The binder covers a mostly helical face of the regulatory protein RecX, where leucines and aromatic rings form a hydrophobic patch bordered by arginines and acidic residues. It is a nanobody, numbered sequentially along its chain rather than by an antibody scheme, and the target is numbered sequentially too. Every structure and binding outcome here comes from computation, with nothing measured.

Target: MAREVDSSMHSRPERRRDPLSTALDILSRRDHSEAELARKLRSRGVDAGEIDRIVARLREFGYLDDRRVACRLAESALAQGKMVGARLRVELRRRGIPPELAEEALAQAAAGCDERALVGDLLARKFPGFDPAVADPREKRRVVGWFQRRGFGLSAILEALRCPVDE

Starting binder: QVQLVESGGGLVQAGGSLRLSCAASGSTISNDLVGWYRQAPGKQRELVAAIIGNGRPNYADSVKGRFTLSRDNAKNTVYLQMNSLKPEDTAVYYCNVFGDRDYWGQGTQVTVSS

At the start, binder L33, Y37, L47 and A50 gather around target F61. CDR2 lies along target Y63, and CDR3 meets target L20, R53, I54 and R57. Each mutant is built on the incumbent, the best design so far, and compared with it.

## G26→A/I51→P

The binder with G26→A/I51→P is a far weaker predicted hit than the starting design. Binder G26 in CDR1 has no stable contact, and I51 in CDR2 only grazes target Y63. The mutant cannot be placed reliably on the target. Proline may distort the strand leading into CDR2, but the two mutations are not tested separately.

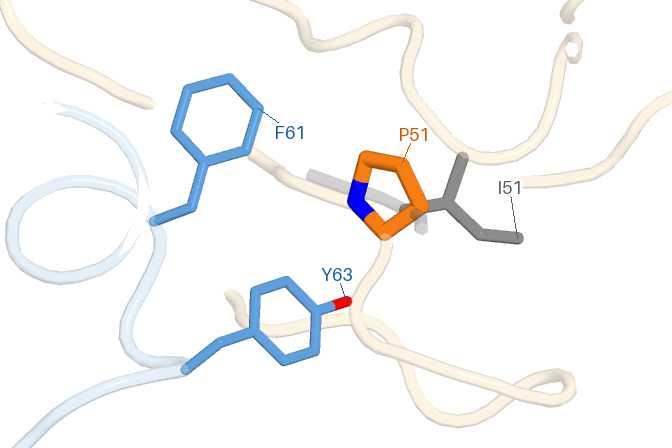
I51→P near target F61 and Y63, with the old side chain gray, the new one orange and target residues blue. The close-ups each come from a single predicted structure, whose polar contacts are dashed; the description keeps to bonds found in a majority of the models.

## L33→I

For predicted binding, L33→I is neutral. In CDR1, leucine rests against target L20, L58 and F61, whereas isoleucine meets L24 and F61. Binder Y37 gains a hydrogen bond to target R57 and binder F98 reaches F61, but binder I52 loses its backbone hydrogen bond to Y63. Gains and losses appear to cancel, and leucine stays.

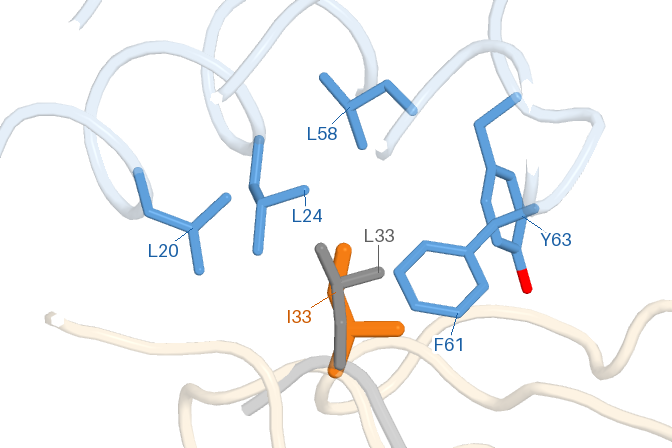
L33→I among target L20, L24, L58, F61 and Y63.

## I52→D

In the model, I52→D makes the binder stickier toward the target. Both side chains at this CDR2 position lie against target L24 and Y63, and both residues keep a backbone hydrogen bond to Y63, so the contacts do not explain the gain. The mutant becomes the incumbent.

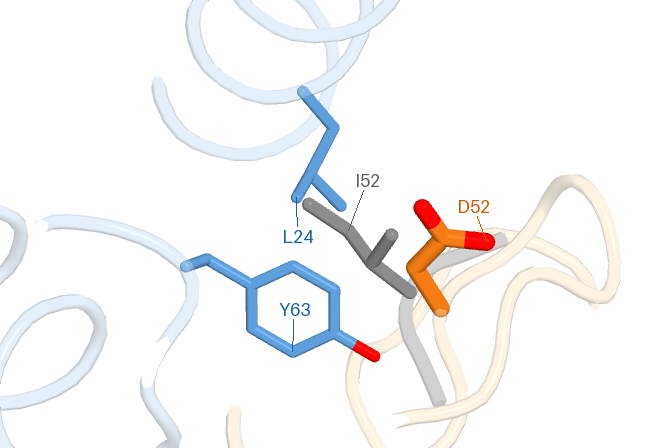
I52→D beside target L24 and Y63.

## F98→Y/D100→E

With F98→Y/D100→E, the complex is expected to form less readily. Binder F98 in CDR3 nestles among target L20, R53, I54 and R57, while tyrosine retains only L20 and R57. Glutamate at 100 makes no lasting contact, and the backbone hydrogen bonds from binder positions 99 and 100 to target R53 disappear. The added hydroxyl may fit this largely nonpolar site poorly, though either mutation could be responsible.

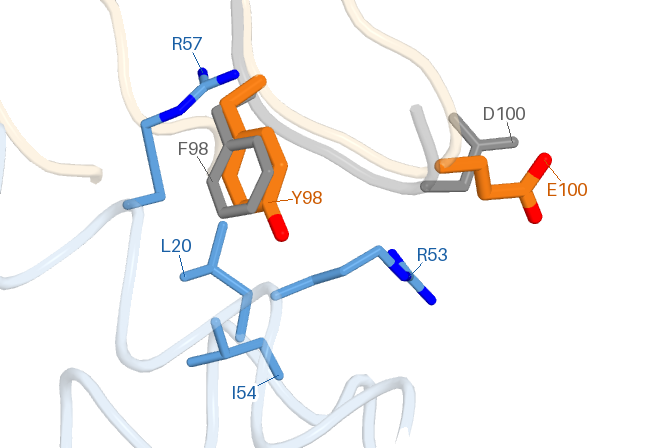
F98→Y/D100→E with target L20, R53, I54 and R57.

## D100→W

With D100→W, predicted binding deteriorates. The backbone hydrogen bond to target R53 goes, and the large ring finds no steady partner. Binder F98 picks up target L58 and F61, but binder Y37 loses its hydrogen bond to E60 and its contact with F61, and binder A50 loses a backbone hydrogen bond to Y63. Bulk in CDR3 seems to unsettle distant parts of the interface.

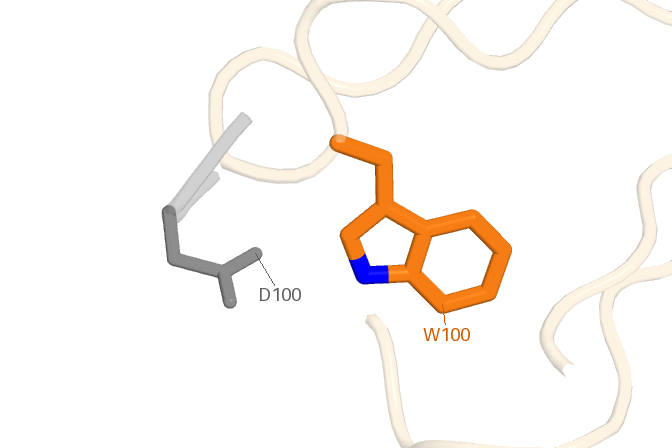
D100→W, with no target residue near enough to draw.

## R56→P

The binder with R56→P is a far weaker predicted hit than the incumbent. R56 in CDR2 hydrogen-bonds to target Y63 through its backbone, and the mutant has no dependable binding geometry. Proline lacks an amide hydrogen and restricts backbone angles, either of which could disrupt this part of the loop.

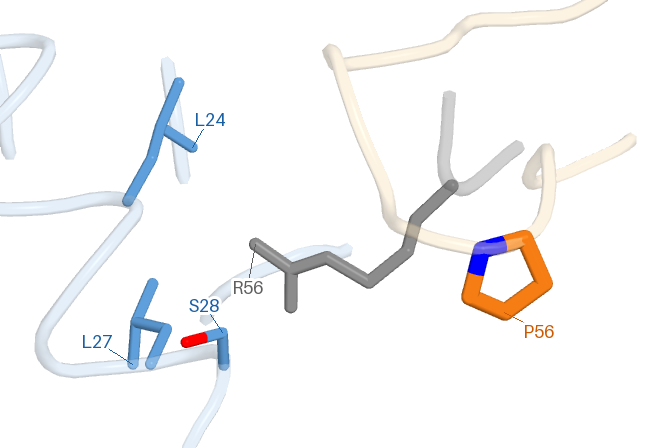
R56→P near target L24, L27 and S28.

## G99→L

For binding to the target, G99→L is predicted to be detrimental. The glycine backbone in CDR3 hydrogen-bonds to target R53, while leucine holds no consistent contact. Glycine can adopt conformations that other residues resist, and the loop may need one here.

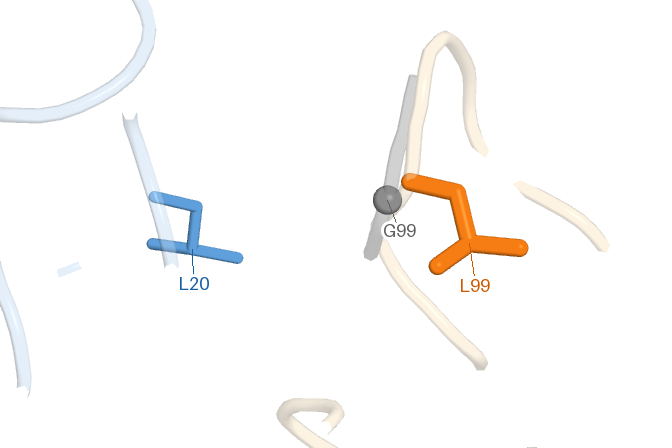
G99→L near target L20.

## P57→A/D100→P

P57→A/D100→P renders the modelled binder stickier. Binder position 57 in CDR2 brushes target Y63 before and after, and proline at 100 preserves the backbone hydrogen bond to target R53, so the aspartate side chain is not needed for that bond. Relaxing CDR2 or stiffening CDR3 might help, but the contacts reveal no cause and neither mutation is isolated. Both are carried forward.

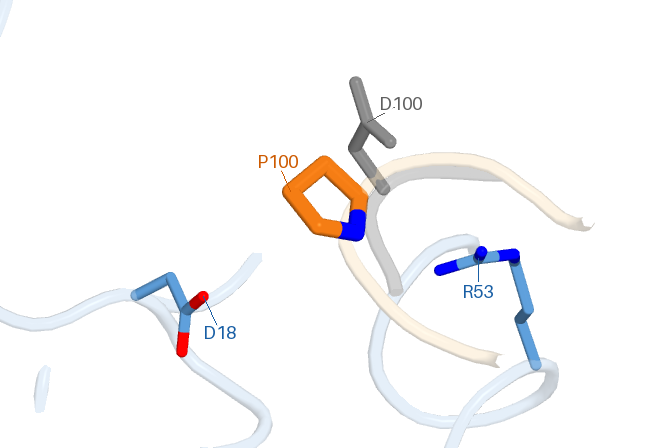
D100→P with target D18 and R53.

## D102→E

If the binder undergoes D102→E, its complex should form about as readily, according to the prediction. Either acid at this CDR3 position makes a salt bridge with target R57, suggesting that charge matters more than length. Binder P100 loses its backbone hydrogen bond to target R53 at no evident net cost. Aspartate stays.

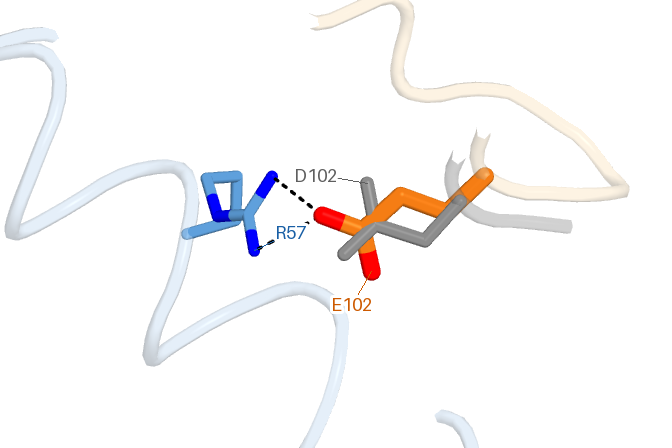
D102→E beside target R57.

## G99→A

With G99→A, computed binding deteriorates sharply. Alanine gives up the backbone hydrogen bond to target R53 and merely skims target D18, while neighbouring binder F98 loses touch with R53 as well. Even a methyl group is costly, and alanine sets its incumbent back further than leucine did, which points to backbone conformation more than to size.

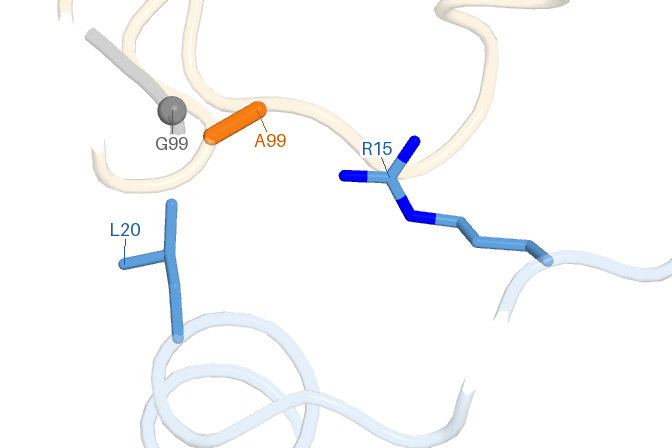
G99→A near target R15 and L20.

## L33→I with D52, A57 and P100

The binder with L33→I is a stronger predicted hit than the incumbent. Leucine now touches target F61 and Y63, and isoleucine keeps both while adding L24. Binder Y37 again gains a hydrogen bond to target R57, and binder F98 reaches F61, although F98 leaves I54 and binder P100 loses its bond to R53.

This mutation was neutral in the starting design. This time the backbone bond from binder position 52 to target Y63 survives, which may account for the difference. I33 joins the incumbent.

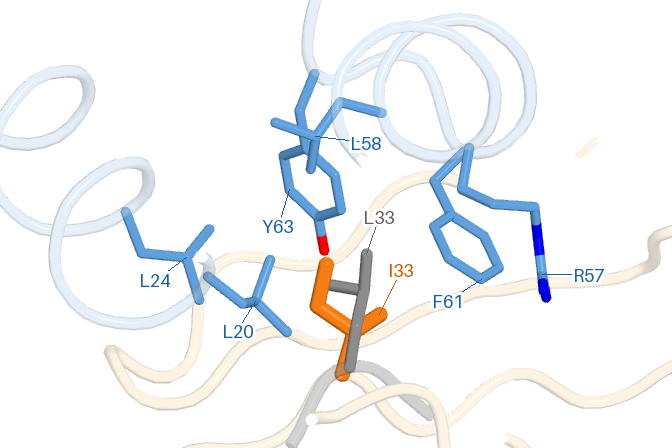
L33→I among target L20, L24, R57, L58, F61 and Y63.

## D52→I/F98→D

For predicted binding, D52→I/F98→D is severely detrimental. Binder D52 sits against target L24 and Y63, and F98 against L20, R53, R57 and F61, but the mutant yields no trustworthy complex. Earlier designs with I52 did dock, so suspicion falls on replacing the ring at 98 with a small charged group in a hydrophobic site. The pairing leaves this unproven.

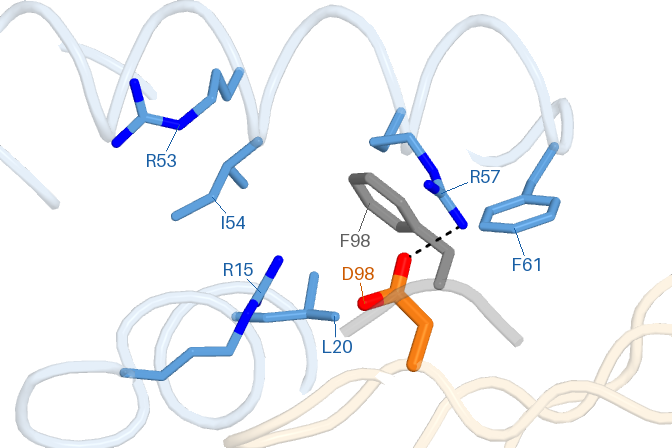
F98→D with target L20, R53, I54, R57 and F61.

## I33→L/P100→W

In the model, I33→L/P100→W leaves the binder far less sticky. The binder shifts on the target. Leucine at 33 keeps Y63 but loses L24 and F61, and tryptophan gives up proline's contact with target D18 without finding another. Binder Y37 loses its hydrogen bond to target R57, and binder F98 separates from F61. Leucine at 33 and tryptophan at 100 each compared poorly earlier, so both may contribute.

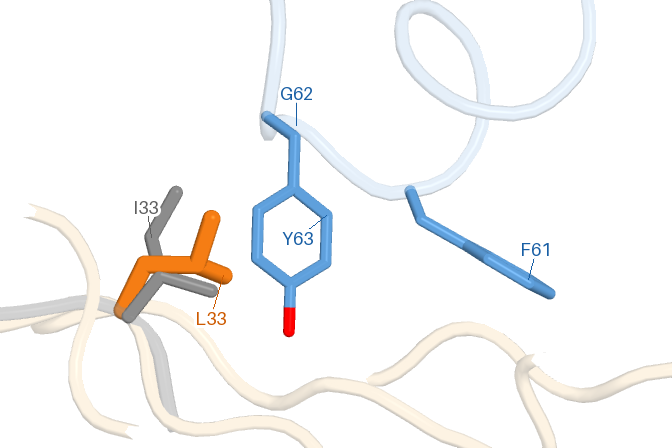
I33→L near target F61, G62 and Y63.

## I33→W

After I33→W, the complex is expected to form far less readily. Isoleucine fits against target L24, F61 and Y63, whereas the tryptophan mutant finds no convincing placement. The indole is probably too large for this space.

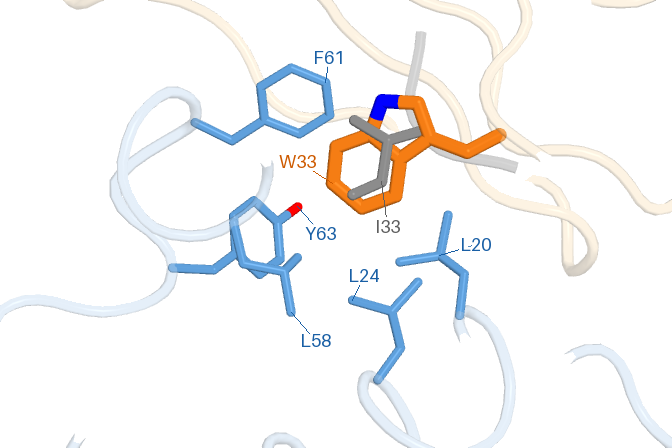
I33→W with target L20, L24, L58, F61 and Y63.

## I33→Y

With I33→Y, predicted binding drops steeply. The same contacts with target L24, F61 and Y63 are at stake, and again no reliable complex emerges. Together with tryptophan, this suggests that the site takes a compact aliphatic side chain and has little room for a large ring.

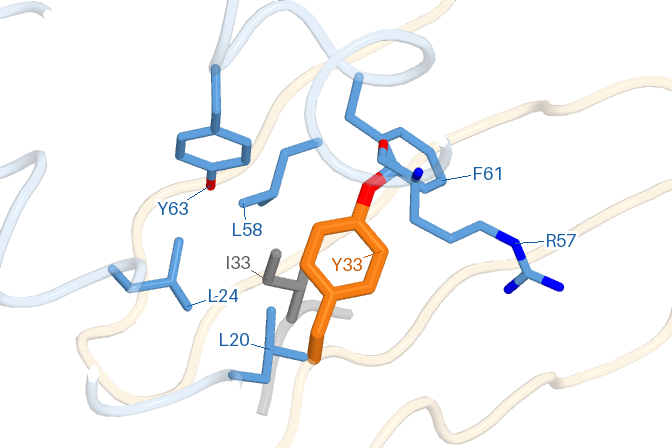
I33→Y with target L20, L24, R57, L58, F61 and Y63.

## N54→S

The binder with N54→S is a predicted hit comparable to the incumbent. Asparagine in CDR2 only brushes target L24 and S28, and the shorter serine makes no persistent contact. This peripheral side chain seems to contribute little, and N54 stays.

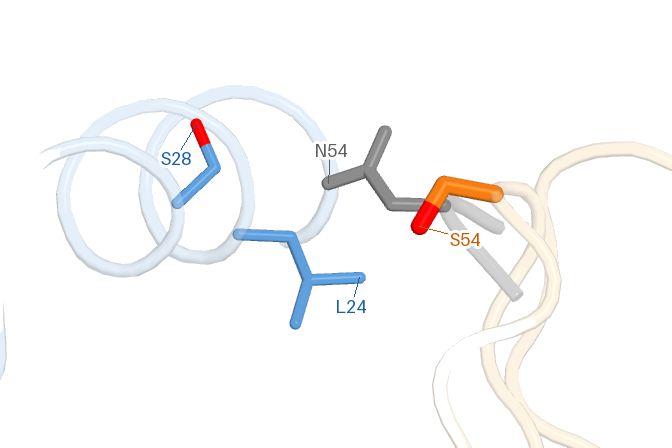
N54→S near target L24 and S28.

## G53→S

For binding to the target, G53→S is predicted to be beneficial. Glycine at this CDR2 position has no regular contact, and serine lightly touches target L24. So faint a contact hardly explains the gain, though a less flexible loop might. The mutation is kept.

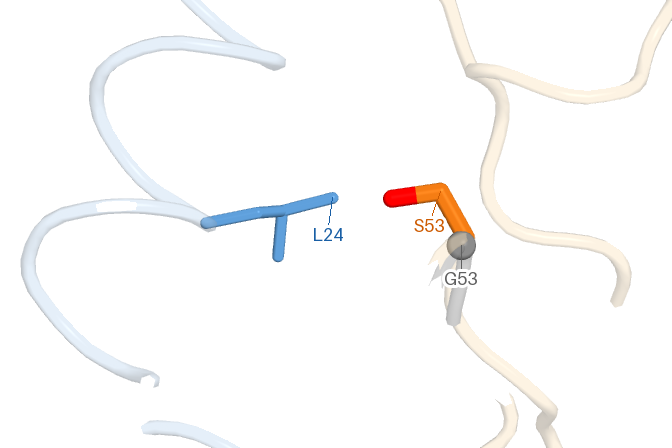
G53→S beside target L24.

## What the target wants

The best design overall carries L33→I/I52→D/G53→S/P57→A/D100→P. It is predicted to bind far better than the starting design, with a confidently modelled interface.

Final binder: QVQLVESGGGLVQAGGSLRLSCAASGSTISNDIVGWYRQAPGKQRELVAAIDSNGRANYADSVKGRFTLSRDNAKNTVYLQMNSLKPEDTAVYYCNVFGPRDYWGQGTQVTVSS

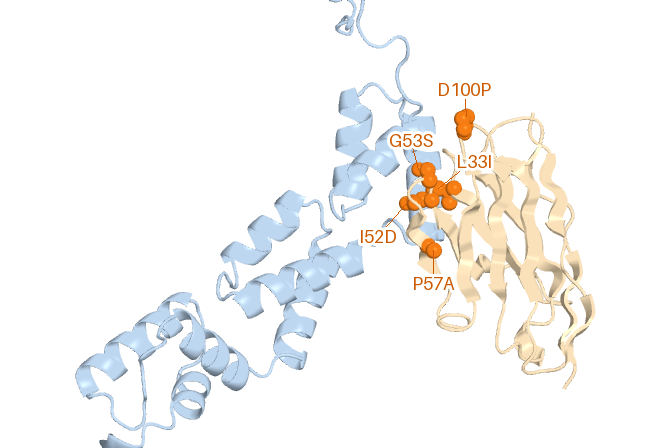
The final complex, with the target pale blue, the binder pale orange and side chains that differ from the start as orange spheres.

The predictions favor close hydrophobic cover of target L20, L24, F61 and Y63. Binder position 33 does best with a compact aliphatic residue, specifically isoleucine in the later designs. F98 spans target L20, R53, I54, R57 and F61, and phenylalanine looks preferable there, although it was only replaced in double mutants. Framework Y37 and L47, along with A50 in CDR2, complete the cover of F61 but were never varied.

Polar contacts surround this core. Binder A50, D52 and R56 make backbone hydrogen bonds to target Y63, and N58 bonds to the backbone of F61. Target R57 takes hydrogen bonds from binder Y37 and N96 and a salt bridge from position 102, where either acid serves. Y37 also bonds to target E60, and the backbone of G99 holds target R53. The models favor glycine at 99, aspartate at 52, serine at 53 and the A57/P100 pair, while 54 accepts asparagine or serine.

The predictions argue against large aromatics at binder position 33, proline at 56, alanine or leucine at 99 and tryptophan at 100. With less certainty, they also discourage proline at 51 and a hydroxyl or charge at 98.